# Editing a nanobody against a bacterial DUF493 domain-containing protein

Target sequence: MDFTKLQNLLDEQVNWPEHYQFKFVVKSEKKMQVLELLDEHHVSEKLSRNGKYTSITSKKLLHSSDEVIQVYEKMSKIEGVISL

Starting nanobody, numbered sequentially like the target: QVQLVESGGGLVQAGGSLRLSCAVSGRTSSDSSMGWFRQAPGKEREFVATIRWEVDVTLYADSVKGRFTISRDTAKNMVFLQMNSLKIEDTALYYCAVDLGPYRPFIRSTRMYDYWGQGTQVTVSS

Co-folded model of the target and the binder:
């Protein structure tokens, strides 16, 4: 996965360090795999109308675009995770 | 390589409707997003709507929310934009675009989209 375009945009538009927000959607039975990767993030969850999906919003103070990329890279290995 | 061809533009009276189509060829991925952007004369290209290719998750610009609906048919490799209650300010050249994903925090930015169509003109008259 090539993150060069994303990293360039992050470094142009974000002044590090910054309280960075992530949002993921995953089938509710798999939410713990996502939550395990967000240790030390401030996390909130919202169930979909029928409960099949969980929306996970996280915030953490990050010091570089590399830290954002690391989160997305780890999340890309979980099948069925949708990054928002 | 991904190729995009828009169609369905034209002249329509204010309050009317149009449906735009975008034929997609080449390789996309399960993480791809399809977007519609528009450019009015003398203005920068602006975000209109986006949809995930594999899941029916959509996002709209505030100016079109409630009036426009983006959809896709993955079997036919097509993306659509249903435009209702058209206003004179909707007049623009409309572009279909593809972001191969999965970099969602900039999905509204033209810089995240790698492939673009040539555009289809929509003209809304009073």

Every structure here, and every gain, loss or tie, is computed rather than measured.

## CDR2 and the middle of CDR3

Step 1. Predicted binding affinity following p.Glu54Leu turns out about the same. This CDR2 edit trades an acid for a hydrophobic side chain, but neither version has a reliable pose from which to read contacts. The starting sequence remains the working design.

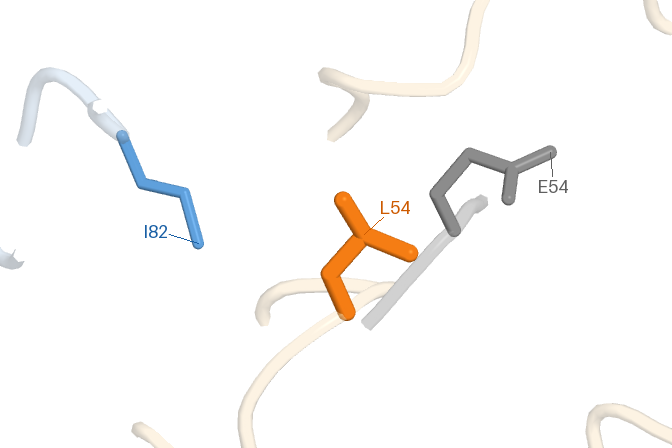
Close-up of p.Glu54Leu with target Ile82, showing the old side chain in gray, the new one in orange and the target in blue. Throughout, dashed lines are the polar contacts of just the one model drawn; the discussion ignores those that don't recur across predictions.

Step 2. If p.Arg104Ala were made, binding would probably be little changed. The edit removes a long, positive side chain from CDR3, and the alanine finds no consistent contact with the target. It is not kept.

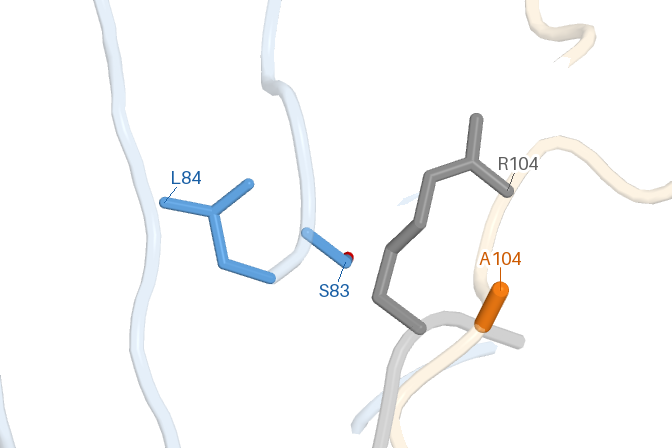
Close-up of p.Arg104Ala with target Ser83 and Leu84.

Step 3. Evaluated p.Phe106Asn. Predicted verdict: loss. A small amide replaces an aromatic ring in CDR3. Losing hydrophobic surface may be the cost, though both poses are too uncertain to show it. Phe106 stays.

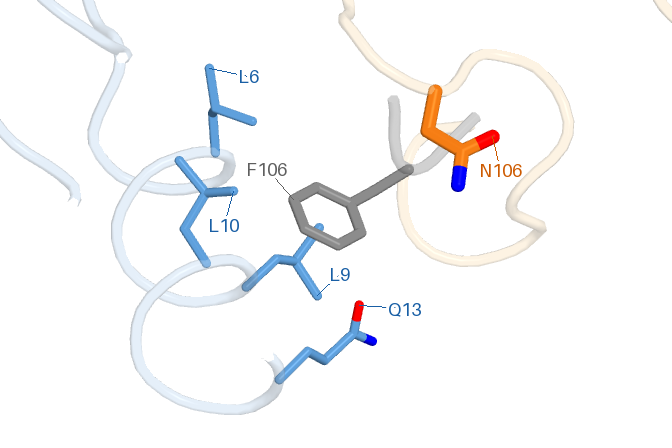
Close-up of p.Phe106Asn with target Leu6, Leu9, Leu10 and Gln13.

Step 4. Predicted affinity following p.Phe106Leu comes out lower, and the edit is dropped. The pose is still unresolved, but leucine is hydrophobic too, so the size or flat shape of the ring may matter.

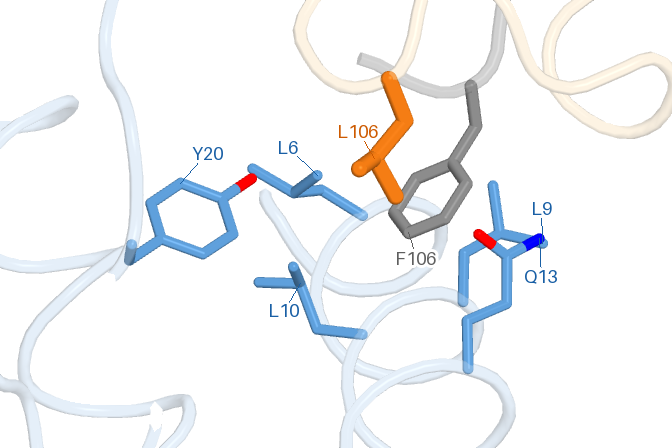
Close-up of p.Phe106Leu with target Leu6, Leu9, Leu10, Gln13 and Tyr20.

Step 5. If p.Arg104Asn/p.Arg111Lys/p.Met112Leu were made, binding would probably be compromised. No dependable pose emerges, and the loss cannot be assigned to any one of these CDR3 edits. None is kept.

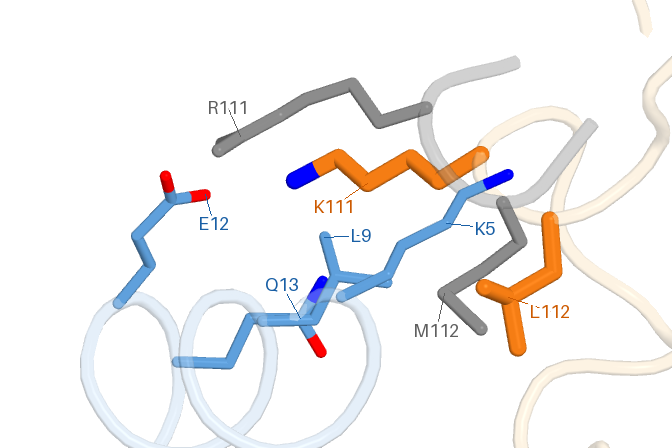
Close-up of the p.Arg111Lys/p.Met112Leu edits with target Lys5, Leu9, Glu12 and Gln13.

Step 6. Evaluated p.Pro105Glu. Predicted verdict: gain. Where the proline version had no settled pose, Glu105 in CDR3 lies against target Leu6, Tyr20 and Tyr72 and hydrogen-bonds to both tyrosines. A carboxylate is a good partner for tyrosine hydroxyls, and removing proline also frees the backbone, so either effect could help. This becomes the working design.

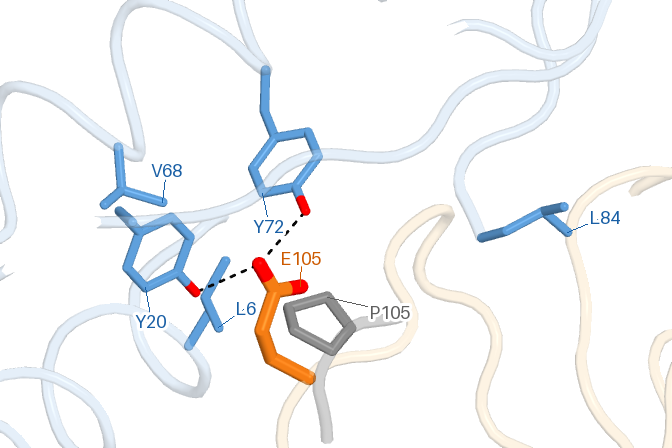
Close-up of p.Pro105Glu with target Leu6, Tyr20, Val68, Tyr72 and Leu84.

## Around the target's two ends

Step 7. Predicted affinity following p.Glu54Leu/p.Tyr103His/p.Arg104Gly turns out higher. Binder Glu54 rested on target Ile82, which the leucine only grazes. Tyr103 lay against target Phe3, Leu6 and Tyr72, whereas His103 sits on the terminal Leu84, previously contacted by Arg104. Gly104 just brushes target Tyr20, Tyr72 and Leu84.

Binder Pro102 now meets Phe3 and Tyr72, while Glu105 loses its contacts with Leu6 and Tyr20, hydrogen bond to the latter included. The smaller residues may let CDR3 reseat itself, but no single edit can be credited. All three are carried forward.

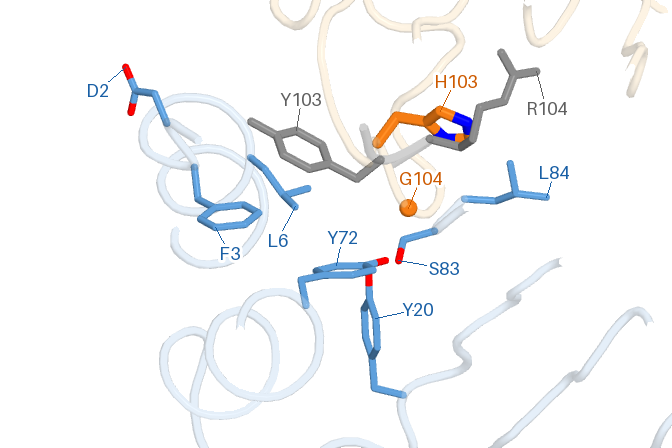
Close-up of the p.Tyr103His/p.Arg104Gly edits with target Asp2, Phe3, Leu6, Tyr20, Tyr72, Ser83 and Leu84.

Step 8. If p.Pro102Phe were made, binding would probably be severely compromised. Binder Pro102 nestles among target Met1, Phe3, Tyr72 and Ser83, and with phenylalanine the pose becomes unreliable. The site is largely hydrophobic, but it may need proline's compact ring or its restraint on the loop. Pro102 stays.

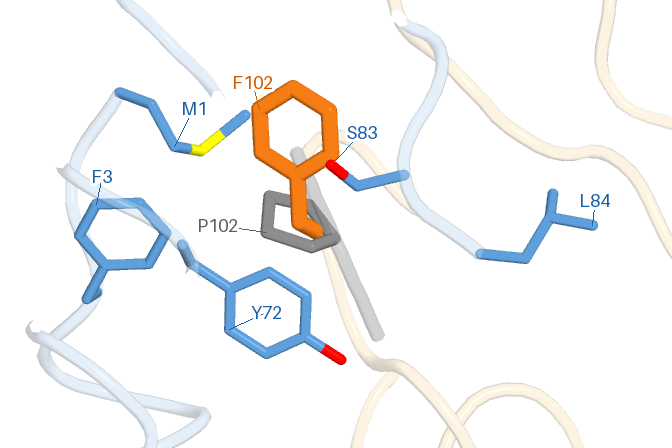
Close-up of p.Pro102Phe with target Met1, Phe3, Tyr72, Ser83 and Leu84.

Step 9. Evaluated p.Arg52Lys. Predicted verdict: gain. Like the arginine, this CDR2 lysine lies along target Ile82 and Leu84 and hydrogen-bonds to the Ser83 backbone. The difference appears in CDR1, where binder Asp31 now touches Ser83 and hydrogen-bonds to both its backbone and its side chain. The slimmer lysine may leave room for that approach. Lys52 joins the working design.

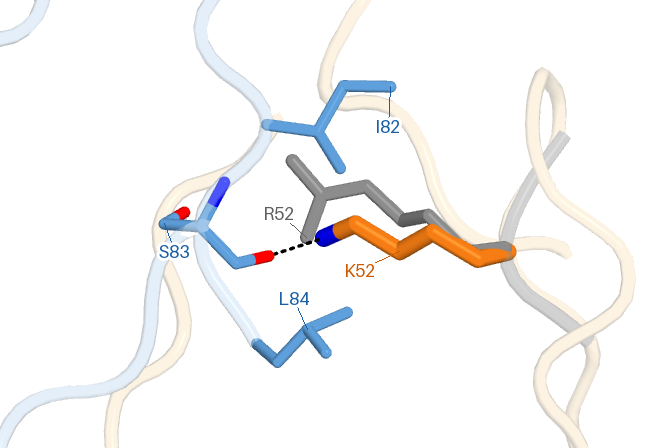
Close-up of p.Arg52Lys with target Ile82, Ser83 and Leu84.

Step 10. Predicted affinity following p.Pro102Asp turns out far lower. The proline's packing against target Met1, Phe3 and Tyr72 gives way to an uncertain pose. A charge is a poor match for those neighbors, and since phenylalanine also fares badly, proline's shape and rigidity are the likelier common explanation. The edit is discarded.

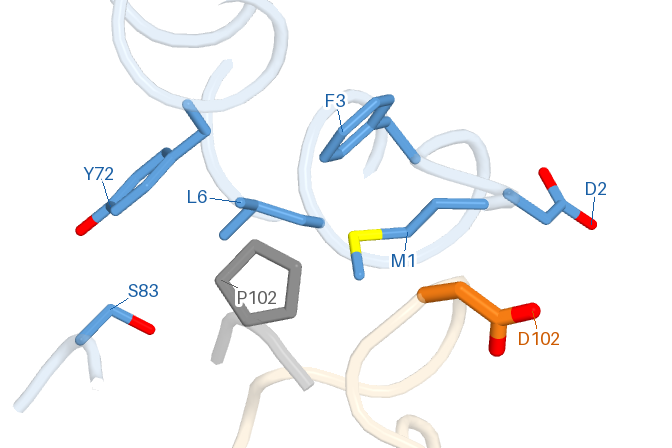
Close-up of p.Pro102Asp, laid onto the earlier design's pose, with target Met1, Asp2, Phe3, Leu6, Tyr72 and Ser83.

## CDR3 along the target's first helix

Step 11. If p.Gly104Ala/p.Ser109Thr/p.Arg111Lys were made, binding would probably be much weaker. Ala104 presses on target Ser83 and Leu84, where the glycine lightly touched Leu6, Tyr20 and Tyr72. Binder His103 moves from Leu84 to Leu6, and Glu105 regains its hydrogen bond to Tyr20. Thr109 skims target Leu9, as the serine did.

Lys111 keeps the arginine's contact with Leu9 but loses its salt bridge to target Glu12. The broken bridge and the shifted loop are both plausible causes, and this step cannot separate them. All three edits are dropped.

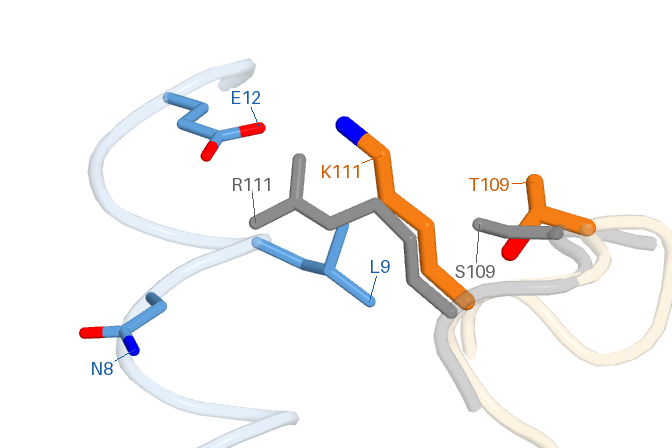
Close-up of the p.Ser109Thr/p.Arg111Lys edits with target Asn8, Leu9 and Glu12.

Step 12. Evaluated p.Met112Arg. Predicted verdict: loss. Binder Met112 spans target Lys5, Leu6 and Leu9, while arginine retains only Leu9. A positive group seems ill suited to a leucine patch beside a lysine.

Elsewhere, binder Leu54 gains packing on Ile82, Pro102 reaches Ser83, and the Tyr113 backbone hydrogen-bonds to Lys5. However, Asp31 loses its bond to the Ser83 side chain, and Val57 leaves Leu84. Met112 stays.

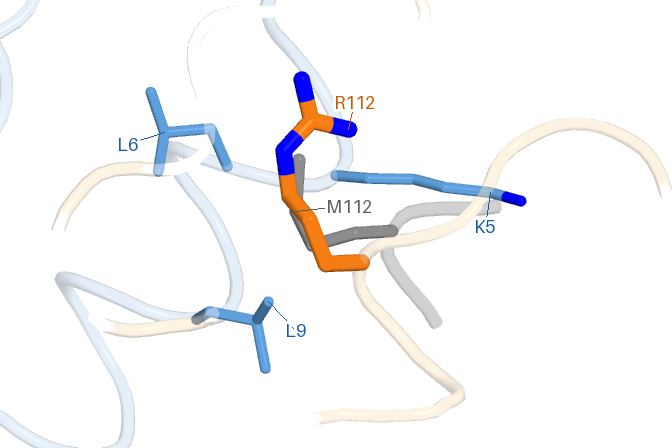
Close-up of p.Met112Arg with target Lys5, Leu6 and Leu9.

Step 13. Predicted affinity following p.Arg111Val comes out far lower. Binder Arg111 both covers target Leu9 and pairs with Glu12, and the valine version has no trustworthy pose. Valine lacks the reach and the charge to do both jobs, which may explain the drop. It is not kept.

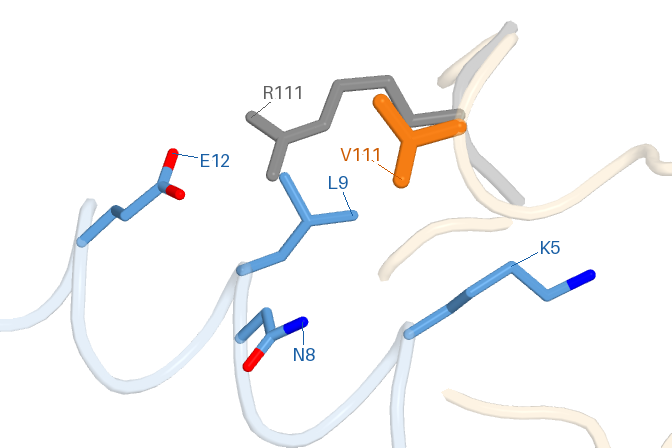
Close-up of p.Arg111Val, laid onto the earlier design's pose, with target Lys5, Asn8, Leu9 and Glu12.

Step 14. If p.Arg111Met were made, binding would probably be badly compromised. Methionine offers a long chain that could cover target Leu9, yet the pose is again uncertain. This points to the salt bridge with Glu12 as the important feature, consistent with the valine and lysine variants. Arg111 stays.

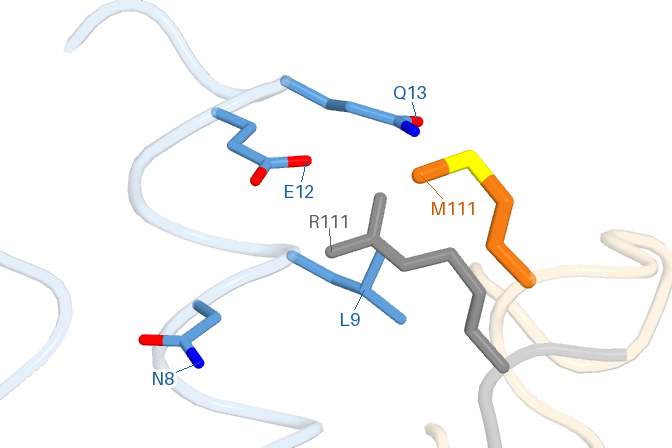
Close-up of p.Arg111Met with target Asn8, Leu9, Glu12 and Gln13.

Step 15. Evaluated p.Ser109Asn. Predicted verdict: gain. The binder's serine hardly reaches target Leu9, whereas asparagine rests against it. The extra length probably closes a small gap while keeping the position polar. Asn109 enters the working design.

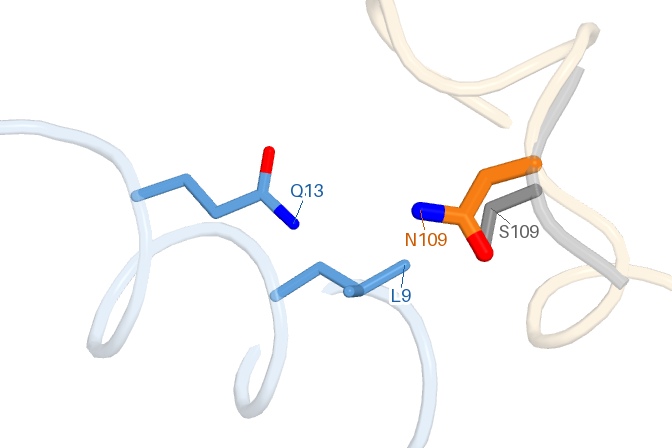
Close-up of p.Ser109Asn with target Leu9 and Gln13.

Step 16. Predicted affinity following p.Phe106Tyr turns out lower. Binder Phe106 sits on target Leu6, Leu9, Leu10 and Gln13, and tyrosine keeps the leucines but loses Gln13. Its hydroxyl may fit poorly on this hydrophobic face. Together with the asparagine and leucine results, this suggests a preference for a plain aromatic ring, and Phe106 is retained.

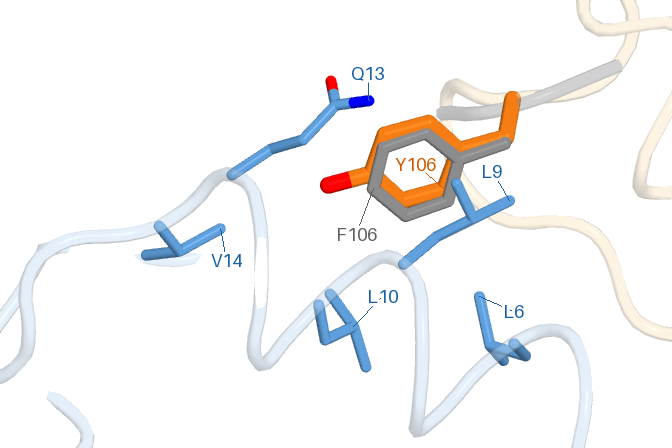
Close-up of p.Phe106Tyr with target Leu6, Leu9, Leu10, Gln13 and Val14.

## The base of CDR3, and CDR1

Step 17. If p.Asp99Asn were made, binding would probably be improved. Neither residue makes a lasting contact with the target, so contacts do not explain the result. Removing a charge at the base of CDR3 might affect how the loop sits. Asn99 is carried forward.

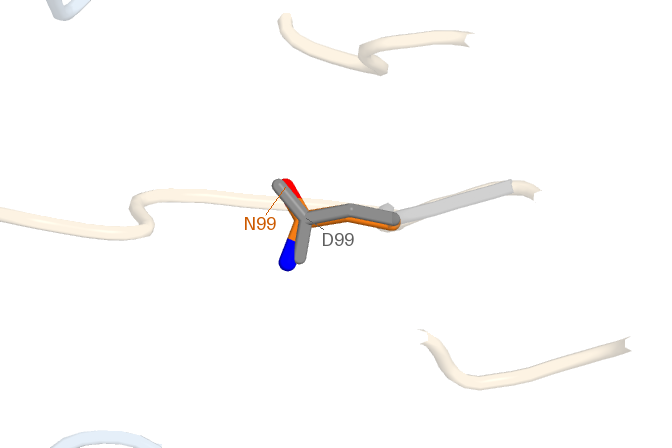
Close-up of p.Asp99Asn, with no target residue near enough to draw.

Step 18. Evaluated p.Asp31Pro. Predicted verdict: loss. Binder Asp31 lies against target Ile82 and Ser83 and hydrogen-bonds to the serine's backbone and side chain. Proline has no polar side chain to replace those bonds and holds no steady contact, while binder Lys52 also slips off Ile82. The hold on the target's tail appears to loosen, and Asp31 stays.

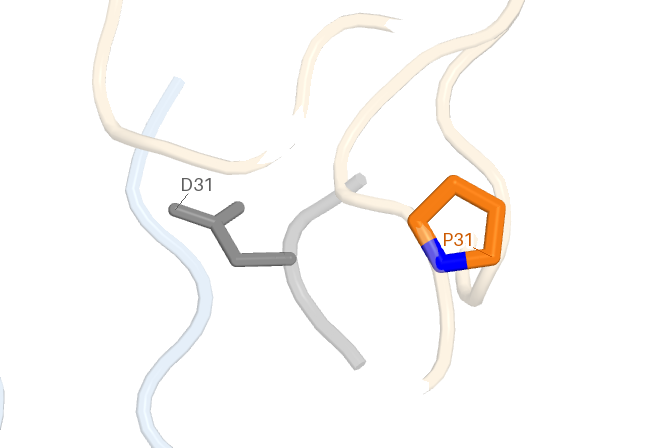
Close-up of p.Asp31Pro, with the old binder laid onto the new pose and no target residue near enough to draw.

## The resulting interface

The best design overall comes from step 17 and carries p.Arg52Lys/p.Glu54Leu/p.Tyr103His/p.Arg104Gly/p.Pro105Glu/p.Asp99Asn/p.Ser109Asn. It is predicted to bind far better than the starting nanobody, with a confidently modelled interface.

Final sequence: QVQLVESGGGLVQAGGSLRLSCAVSGRTSSDSSMGWFRQAPGKEREFVATIKWLVDVTLYADSVKGRFTISRDTAKNMVFLQMNSLKIEDTALYYCAVNLGPHGEFIRNTRMYDYWGQGTQVTVSS

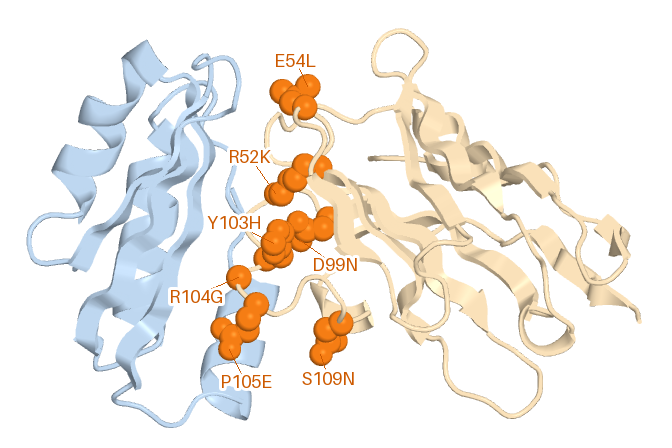
The whole final complex, with the target in pale blue, the binder in pale orange and the side chains that differ from the start as orange spheres.

## What this target wants from a binder

Along the target's first helix, the predictions favor hydrophobic cover flanked by complementary charges. Binder Phe106, Met112 and Asn109 cover the face formed by Leu6, Leu9 and Leu10. Arg111 pairs with target Glu12, and Asp114 with target Lys5.

Near the target's N-terminus, they favor a compact, rigid Pro102 against Met1, Phe3 and Tyr72. Nearby, an acid at binder position 105 accepts a hydrogen bond from target Tyr20 in the final model.

At the C-terminal tail, they favor binder Asp31 and Lys52 hydrogen-bonding to Ser83, with Val55 on Ile82, and Val57 and His103 on Leu84. Leu54, His103 and Gly104 are supported only as a group, and Asn99 helps without a steady contact.

The predictions argue against a bulky or acidic replacement for binder Pro102, asparagine, leucine or tyrosine at 106, an uncharged side chain at 111, arginine at 112 and proline at 31.